The target is an IclR-ED domain-containing protein from Gandjariella thermophila, possibly a single domain of it: MSFLTGNKRGLSNLYLKRKEAALFQEIPPINGYPAVIFDEYADQRSRGACSVAVGMSDTLILAVPVQGTPQTKDPCGIAQQAAGLIIENIKGGV

The starting binder is a nanobody of 118 residues: QVQLQESGGGLVQAGGSLRLSCAASGTTSGIIFMGWYRQAPGKERELVAGITNRGRTRYADSVKSRFTISRDNAKNTVYLQMNSLKPEDTAVYYCAALSIALIPTFYWGQGTQVTVSS

The two are predicted to dock like this:
């Protein structure tokens, strides 16, 4: 087994599950931290739900679940926005 | 754990103004962001305006200069002043709050209808 190239900051365990996960999508870094959309057991986007995982360090993942309704379009965009807001808050953001 | 109550929606003619209010109650100490999303029939729910607990604001490009978000810290309430309204602003407007008191959680209000007639 080999690790993926680039700095994944704690996301390695999720990448090991990439082929088995019901939902795995690489997304651009959020505030400079690597991030993926991940759901091990179900793709729930049609129900308005999405989770983003952000690799905050080699040993720490920030998980950001968003729950909505079937009328909630783009729950993953909302989750990415939420992740950015949380990272800004932790770092004493603007 | 967080409840959001919207008010201020309604019917208005193009060029008019409305002011939306959203009051947060319950476990509000962990809220780091409050804002407004809107959704027209058949469209995606989009961020309209938001404000962080530190006062930084964000606006959709389509509403910049016409809408202003503000917050009353003492009441855990955000306001959306909507000026120069256009028919394309017609949508259900949802208040949202992001809390990190426990697991990060994005709370939604029930929505308030804004209808802008030509």
């Amino acid at each position: 087994m080999s690790f993926l190239t680039g700095n994944k900051r704690g996301l390695s365990n999720l990448y090991l599950k990439r082929k088995e996960a019901a939902l795995f999508q690489e997304i651009p870094p959020i505030n400079g931290y690597p991030a993926v959309i991940f759901d091990e057991y179900a793709d729930q986007r049609s129900r308005g739900a999405c989770s983003v995982a952000v690799g905050m360090s080699d040993t720490l993942i920030l998980a950001v679940p968003v729950q909505g309704t079937p009328q909630t379009k783009d729950p993953c965009g909302i989750a990415q926005q939420a992740a950015g807001l949380i990272i800004e808050n932790i770092k004493g953001g603007v | 754990q967080v409840q959001l109550q919207e008010s201020g929606g309604g019917l208005v003619q193009a060029g008019g103004s409305l002011r939306l209010s959203c009051a947060a109650s319950g476990t509000t100490s962990g809220i780091i962001f409050m804002g407004w999303y809107r959704q027209a029939p058949g469209k995606e729910r989009e961020l309209v305006a938001g404000i962080t607990n530190r006062g930084r604001t964000r606006y959709a490009d389509s509403v910049k200069s016409r809408f202003t978000i503000s917050r009353d810290n003492a009441k855990n309430t955000v306001y959306l002043q909507m000026n120069s309204l256009k028919p394309e602003d017609t949508a259900v407007y949802y208040c949202a709050a992001l809390s990190i008191a426990l697991i990060p959680t994005f709370y939604w209000g029930q929505g308030t209808q804004v209808t802008v007639s030509s």

Nothing here was measured: all structures and outcomes are computed predictions. Residues are numbered sequentially along each chain, without an antibody numbering scheme.

The site centers on a target helix carrying the hydrophobic Ile78, Ala82, Leu85 and Ile86 and the polar Gln81, Glu88 and Asn89, with a strand and loops nearby. Of the binder's three variable loops, CDR1 sets Ile32 and Phe33 against this helix, CDR2 reaches target Gly92 through Arg54, and CDR3 contributes Leu98, Ile100, Ile103, Pro104 and Phe106. Its framework adds hydrogen bonds from Tyr37, Gln39 and Trp108.

Every swap is in the binder. Each mutant is built from, and compared with, the baseline, meaning the best design so far.

## Mutant 1: positions 100 and 104

Changing isoleucine 100 to tyrosine and proline 104 to isoleucine brings a large predicted loss. Both original CDR3 residues rest against target Ile86, and the mutant cannot be placed on the target with confidence. Tyrosine may be too bulky here, or the loop may need proline's rigidity, but the paired swaps leave the cause open. The baseline stays.

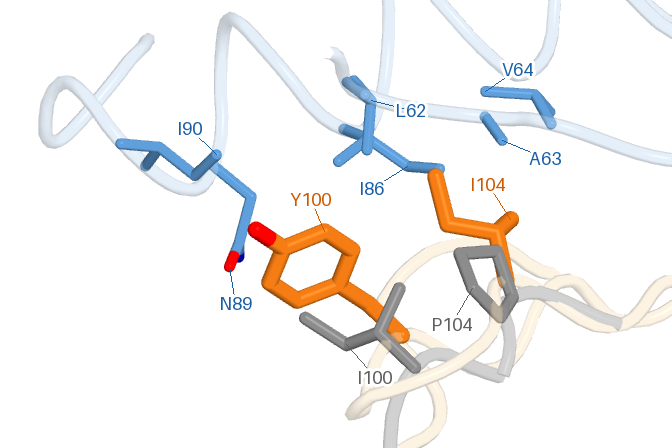
Isoleucine 100 to tyrosine and proline 104 to isoleucine, laid onto the baseline pose near target Ile86, with old side chains gray, new ones orange and target residues blue. Each close-up shows one of several predicted models, with close polar atoms joined by dashes; the text follows the consensus of the predictions, so the two can differ.

## Mutant 2: positions 103 and 106

With isoleucine 103 to arginine and phenylalanine 106 to histidine, both in CDR3, predicted binding is stronger. Local contact actually shrinks: Arg103 only grazes target Pro65, where isoleucine packed, and His106 keeps target Ile78 but gives up Ala82.

New contacts appear elsewhere. Binder Arg56 forms a salt bridge with target Glu88, binder Arg58 lies against target Leu85, and binder Glu44 meets target Asp74. A looser fit at CDR3 may let the rest of the nanobody settle better. Both swaps enter the baseline.

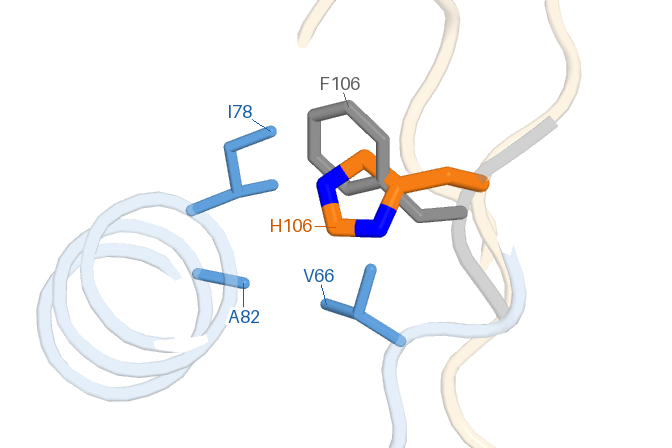
Phenylalanine 106 to histidine, beside target Val66, Ile78 and Ala82.

## Mutant 3: positions 33 and 56

Phenylalanine 33 to isoleucine in CDR1 and arginine 56 to proline in CDR2 make predicted binding much weaker. In the baseline, Phe33 covers target Leu85 and Arg56 pairs with target Glu88, whereas the mutant has no reliable placement. Isoleucine lacks the ring's broad surface, and proline both removes a charge and constrains the backbone, so either could be responsible. Neither is kept.

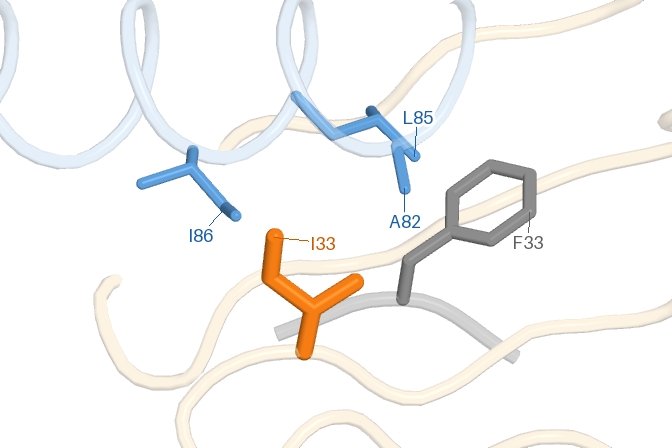
Phenylalanine 33 to isoleucine, with target Ala82, Leu85 and Ile86.

## Mutant 4: positions 53 and 54

Two neighboring CDR2 swaps, asparagine 53 to tyrosine and arginine 54 to asparagine, give a large predicted loss. Asn53 lightly touches target Asn89 in the baseline, while Arg54 hydrogen-bonds to the target backbone at Asn89 and Gly92. The mutant's pose is uncertain, but a shorter residue at 54 might not reach that backbone, and a ring at 53 might crowd the end of the helix. The baseline is unchanged.

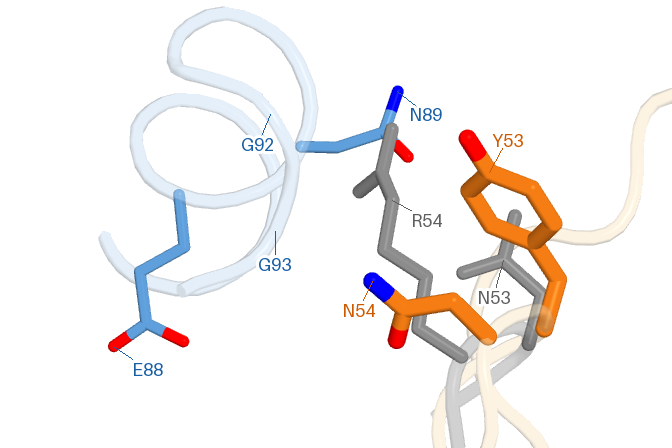
Asparagine 53 to tyrosine and arginine 54 to asparagine, near target Asn89, Gly92 and Gly93.

## Mutant 5: positions 28 and 54

Threonine 28 to valine and arginine 54 to histidine yield a predicted gain. Position 28, in CDR1, makes no lasting target contact with either side chain. His54 rests on target Gly93, giving up arginine's backbone hydrogen bonds to target Asn89 and Gly92. These contacts do not explain the gain, though they suggest those bonds are dispensable. Both swaps carry forward.

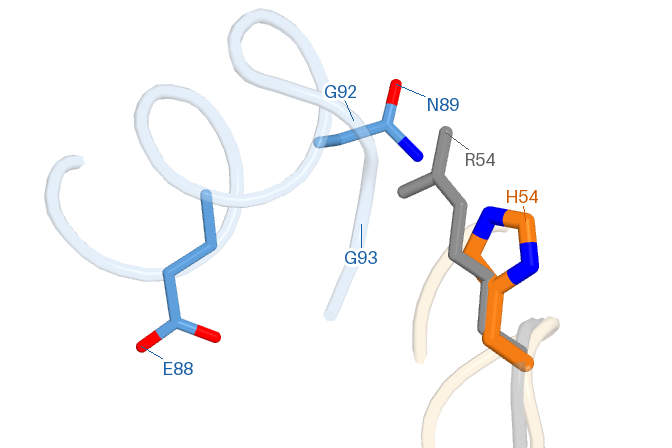
Arginine 54 to histidine, beside target Asn89, Gly92 and Gly93.

## Mutant 6: positions 53, 103 and 106

Combining asparagine 53 to serine, arginine 103 to glycine and histidine 106 to phenylalanine leaves predicted binding far weaker. Ser53 still brushes target Asn89, Gly103 loses the light touch on target Pro65, and Phe106 recovers target Ala82 alongside Ile78.

The framework, however, gives up contacts with a target loop: binder Gln39 and Glu44 stop packing against target Lys73 and Asp74, and binder Arg45 loses its backbone hydrogen bond to that lysine. Extra packing in one place may come at the expense of the wider fit. All three swaps are dropped.

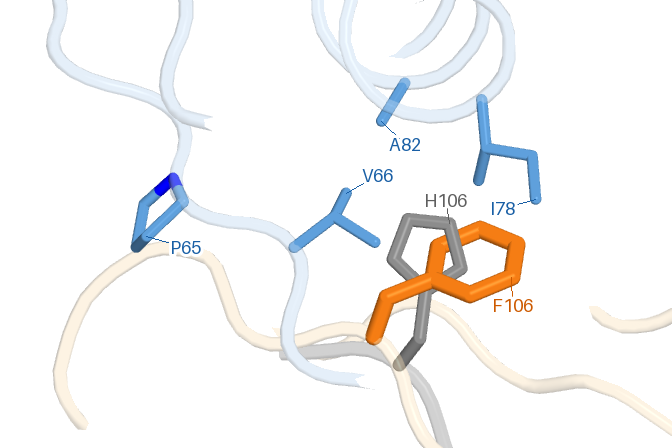
Histidine 106 to phenylalanine, among target Pro65, Val66, Ile78 and Ala82.

## Mutant 7: positions 53 and 58

For asparagine 53 to tyrosine with arginine 58 to glycine, the predicted loss is large. These CDR2 positions previously met target Asn89, lightly, and Leu85, and no dependable pose now emerges. Glycine has nothing to replace arginine's long stem against the leucine, although Tyr53, shared with mutant 4, is also suspect. The baseline holds.

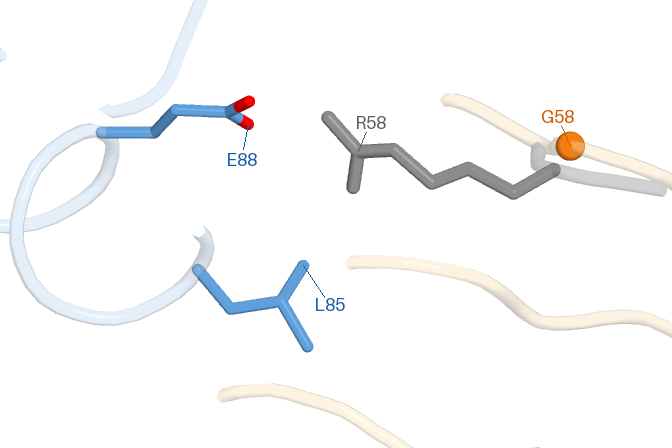
Arginine 58 to glycine, laid onto the baseline pose beside target Leu85 and Glu88.

## Mutant 8: positions 58 and 100

Arginine 58 to lysine and isoleucine 100 to valine make predicted binding stronger. Where Arg58 leaned on target Leu85, Lys58 forms a salt bridge with target Glu88. Val100, one carbon smaller than isoleucine, still contacts target Ile86. The new charge pair is a plausible reason for the gain, though neither swap is tested alone. This mutant becomes the baseline.

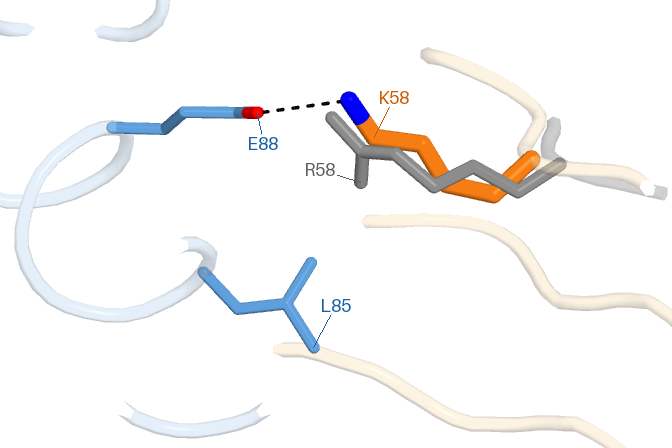
Arginine 58 to lysine, with target Leu85 and Glu88.

## Mutant 9: positions 32 and 98

Swapping isoleucine 32 to threonine and leucine 98 to glutamine causes a large predicted loss. Ile32 in CDR1 sits against target Ile86 and Asn89, and Leu98 in CDR3 against target Ala82 and Leu85. The mutant cannot be confidently positioned. Burying polar groups without hydrogen-bond partners is costly, so these replacements probably suit this largely hydrophobic face poorly. Both are discarded.

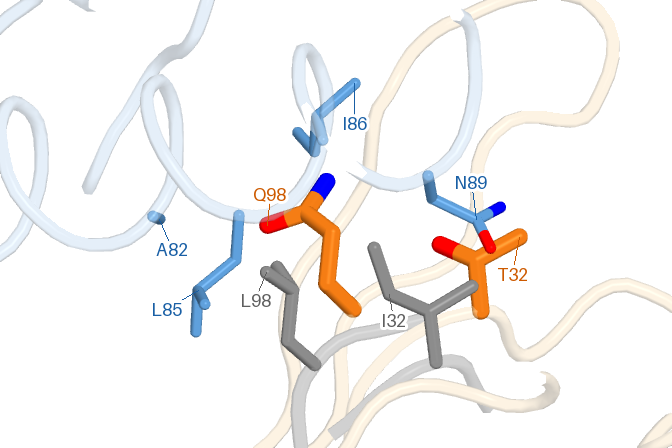
Isoleucine 32 to threonine and leucine 98 to glutamine, near target Ala82, Leu85, Ile86 and Asn89.

## Mutant 10: positions 56, 98 and 100

After arginine 56 to tryptophan, leucine 98 to threonine and valine 100 to isoleucine, predicted binding is much weaker. The new pose is unreliable, but tryptophan cannot reproduce the salt bridge to target Glu88 made by Arg56, which also hydrogen-bonds to the backbone of target Gly93. Threonine offers target Ala82 and Leu85 less nonpolar surface than leucine. Ile100 is the least likely cause, having packed against target Ile86 in earlier baselines. None is retained.

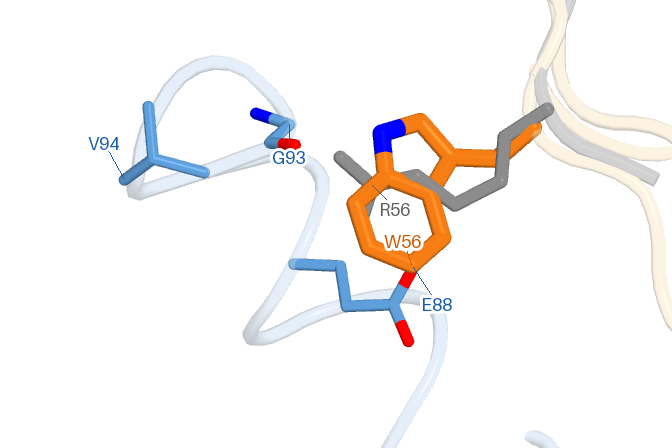
Arginine 56 to tryptophan, laid onto the baseline pose near target Glu88, Gly93 and Val94.

## Mutant 11: positions 53 and 56

Asparagine 53 to tyrosine, now paired with arginine 56 to serine, produces a large predicted loss. In this baseline Asn53 hydrogen-bonds to target Asn89, and Arg56 engages target Glu88 and Gly93. The mutant yields no trustworthy arrangement, perhaps because it disturbs both polar links. Tyr53 has accompanied three large losses, always with another swap, which suggests a poor fit without proving one. The baseline stands.

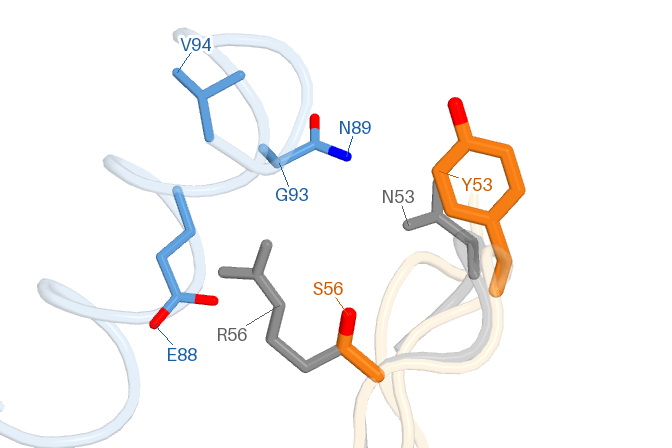
Asparagine 53 to tyrosine and arginine 56 to serine, laid onto the baseline pose by target Glu88, Asn89 and Gly93.

## Mutant 12: positions 54, 102 and 106

Histidine 54 to arginine, leucine 102 to glycine and histidine 106 to valine together bring a predicted gain. Position 54 shifts from target Gly93 back to Gly92, while position 102 in CDR3 has no stable contact before or after. Val106 trades packing against target Ile78 for glancing contacts with Pro65, Val66 and Ala82.

Meanwhile, binder Leu98 regains target Ile86, and binder Trp108 recovers its hydrogen bond to the backbone of target Gln67. A smaller residue at 106 may help these neighbors seat themselves, though the credit cannot be divided. All three swaps join the baseline.

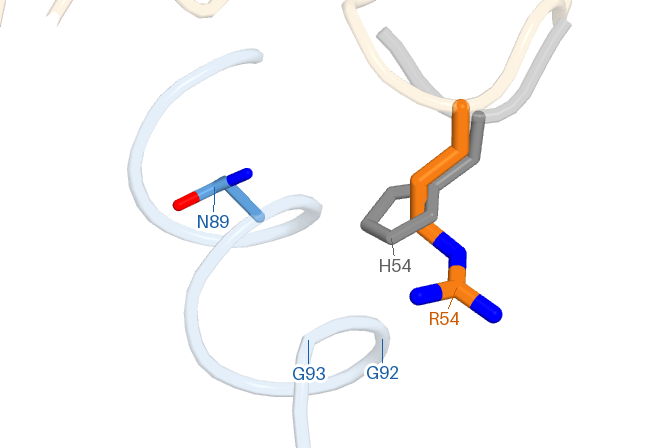
Histidine 54 to arginine, with target Asn89, Gly92 and Gly93.

## Mutant 13: positions 56 and 100

With arginine 56 to lysine and valine 100 to threonine, predicted binding is essentially unchanged. By now Arg56 only skims target Glu88, so there may be little to lose when Lys56 lies against target Val94 instead. Thr100, similar to valine in shape, preserves the contact with target Ile86 despite its hydroxyl. The baseline keeps Arg56 and Val100.

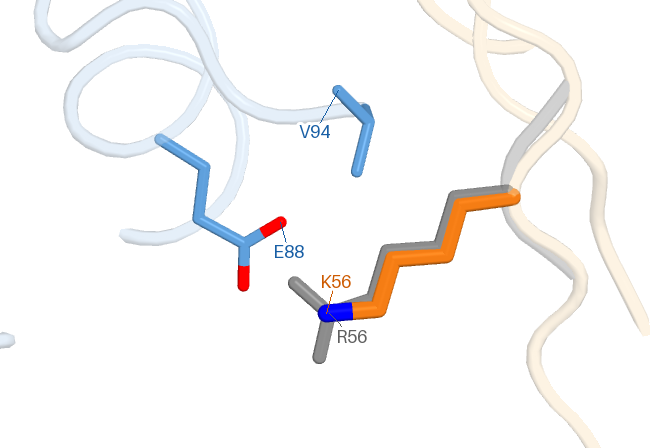
Arginine 56 to lysine, near target Glu88 and Val94.

## Mutant 14: positions 32 and 98

Isoleucine 32 to threonine and leucine 98 to methionine lead to a large predicted loss. The original pair covers target Ala82, Leu85, Ile86 and Asn89, and the mutant's placement is unresolved. Methionine is still hydrophobic, so leucine's branched shape may matter, or Thr32, shared with mutant 9, may be damaging enough alone. Neither carries forward.

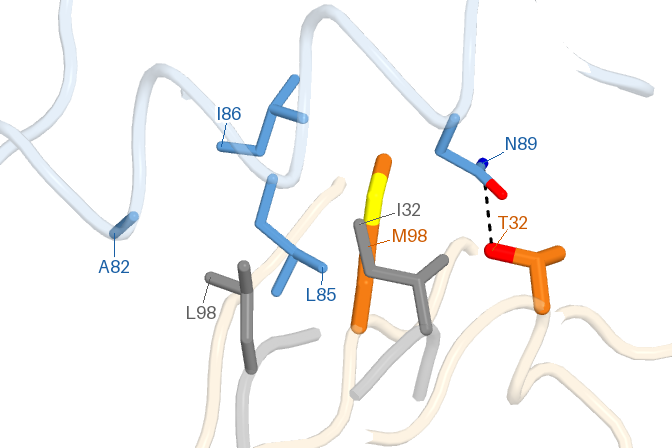
Isoleucine 32 to threonine and leucine 98 to methionine, beside target Ala82, Leu85, Ile86 and Asn89.

## Mutant 15: positions 98 and 100

Changing leucine 98 to serine and valine 100 to isoleucine makes predicted binding far weaker. No convincing complex is modelled. Small, polar serine probably cannot fill the space Leu98 occupies against target Ala82, Leu85 and Ile86. Since both valine and isoleucine at 100 have contacted that same Ile86 in baselines, suspicion falls mainly on Ser98. The mutant is set aside.

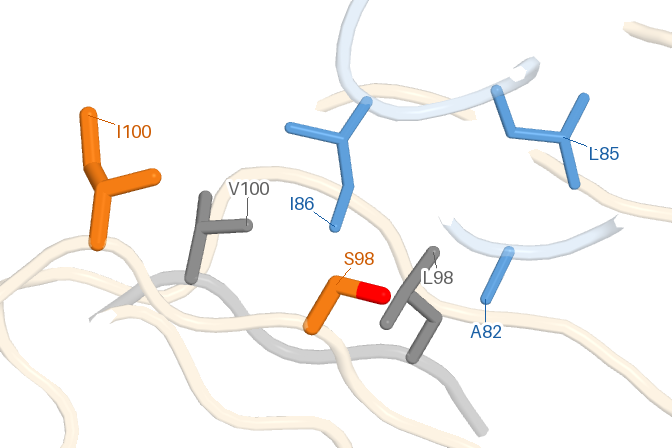
Leucine 98 to serine and valine 100 to isoleucine, with target Ala82, Leu85 and Ile86.

## Mutant 16: positions 32, 33 and 58

Isoleucine 32 to leucine, phenylalanine 33 to leucine and lysine 58 to arginine add up to a large predicted loss. In the baseline, Ile32 meets target Ile86 and Asn89, while Phe33 and Lys58 share target Leu85, the lysine also pairing with target Glu88. The swaps preserve hydrophobicity and charge, yet the pose becomes uncertain, suggesting that side-chain shape matters too. The baseline remains.

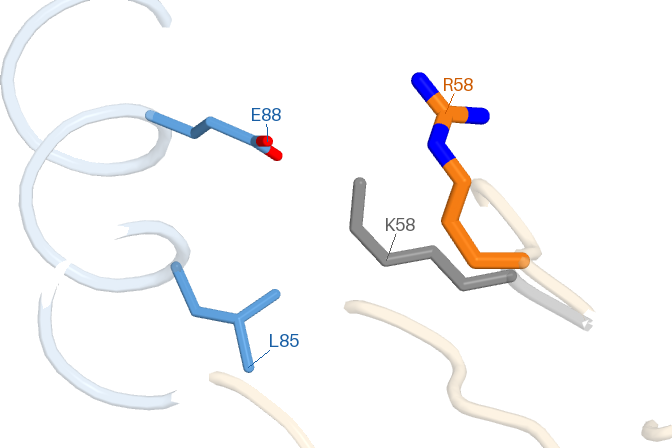
Lysine 58 to arginine, laid onto the baseline pose next to target Leu85 and Glu88.

## Mutant 17: positions 32 and 98

When isoleucine 32 to arginine accompanies leucine 98 to asparagine, predicted binding is much weaker. The mutant has no credible pose from which to read contacts. It puts a charge and an amide where two hydrocarbon side chains met target Ile86 and its neighbors, probably a poor match for that nonpolar surface. Both swaps are dropped.

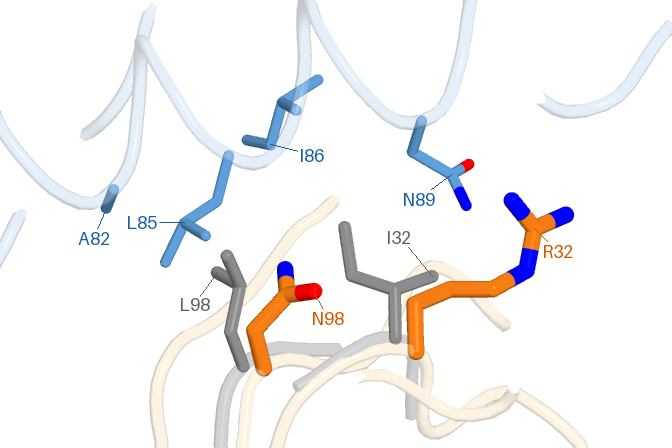
Isoleucine 32 to arginine and leucine 98 to asparagine, laid onto the baseline pose at target Ala82, Leu85, Ile86 and Asn89.

## Mutant 18: positions 33 and 58

Phenylalanine 33 to valine with lysine 58 to arginine gives a large predicted loss. Both baseline residues contact target Leu85, with Lys58 also bridging to target Glu88, and the mutant cannot be placed reliably. Earlier baselines accommodated Arg58, whereas isoleucine, leucine and valine at 33 have all accompanied large losses. The missing ring is therefore the likelier cause. The baseline is retained.

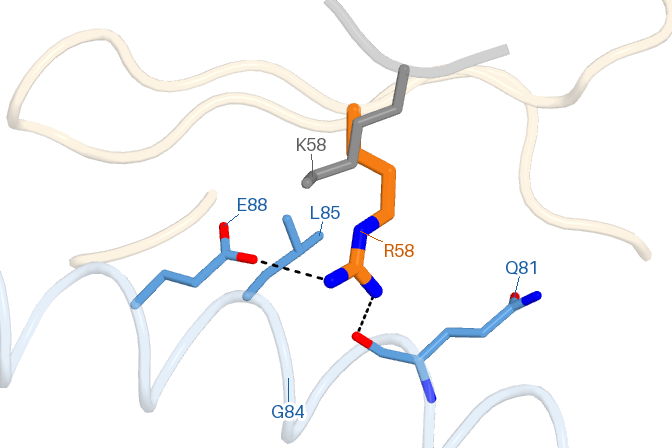
Lysine 58 to arginine, near target Gln81, Gly84, Leu85 and Glu88.

## Mutant 19: positions 98 and 100

With leucine 98 to tyrosine and valine 100 to threonine, predicted binding is far weaker. Both original residues touch target Ile86, and the new pose is in doubt. Thr100 was tolerated in mutant 13, which points toward Tyr98, whose ring may be too large for leucine's place against target Ala82, Leu85 and Ile86. Neither swap is adopted.

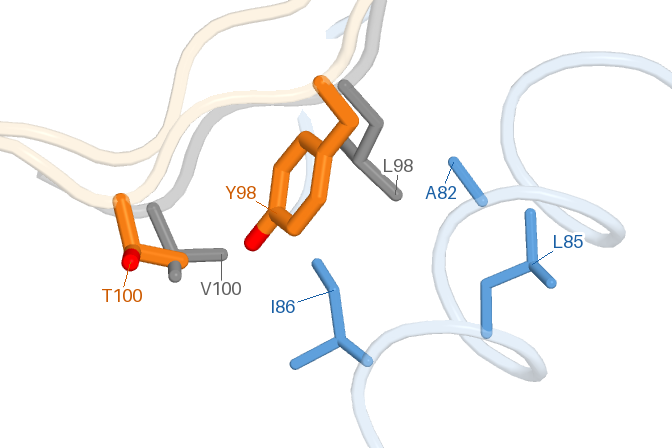
Leucine 98 to tyrosine and valine 100 to threonine, laid onto the baseline pose beside target Ala82, Leu85 and Ile86.

## What the target wants

The best design overall is mutant 12: QVQLQESGGGLVQAGGSLRLSCAASGTVSGIIFMGWYRQAPGKERELVAGITNRGRTKYADSVKSRFTISRDNAKNTVYLQMNSLKPEDTAVYYCAALSVAGRPTVYWGQGTQVTVSS

It differs from the start at Val28, Lys58, Val100, Gly102, Arg103 and Val106. Its predicted binding is much stronger than the starting nanobody's, and its interface is modelled with confidence.

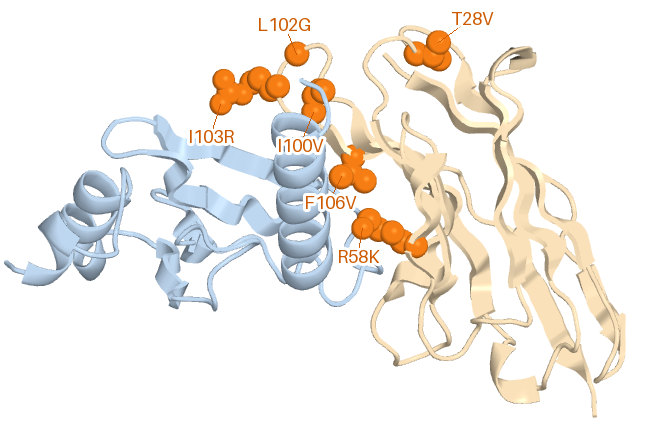
The final complex, with the target pale blue, the binder pale orange and side chains that differ from the start as orange spheres.

The predictions favor a closely fitted hydrophobic center on target Ala82, Leu85 and Ile86. The binder supplies it through branched Ile32 and Leu98 and aromatic Phe33, supported by Pro104 and a compact residue such as valine at 100.

Around that center they favor polar partners: binder Lys58 for target Glu88, binder Asn53 for target Asn89, and framework hydrogen bonds from Tyr37, Gln39, Arg45 and Trp108. There is more freedom at binder position 54, with arginine or histidine, and at 56, with arginine or lysine. Residues smaller than phenylalanine at 106 accompany predicted gains.

Because every mutant combines swaps, advice on single positions remains an inference. The predictions argue against polar or reshaped side chains at binder positions 32 and 98, removing the ring at 33, tyrosine at 53, and losing the positive charge at 56 or 58. They also disfavor CDR3 changes that cost the framework its contacts with target Lys73 and Asp74.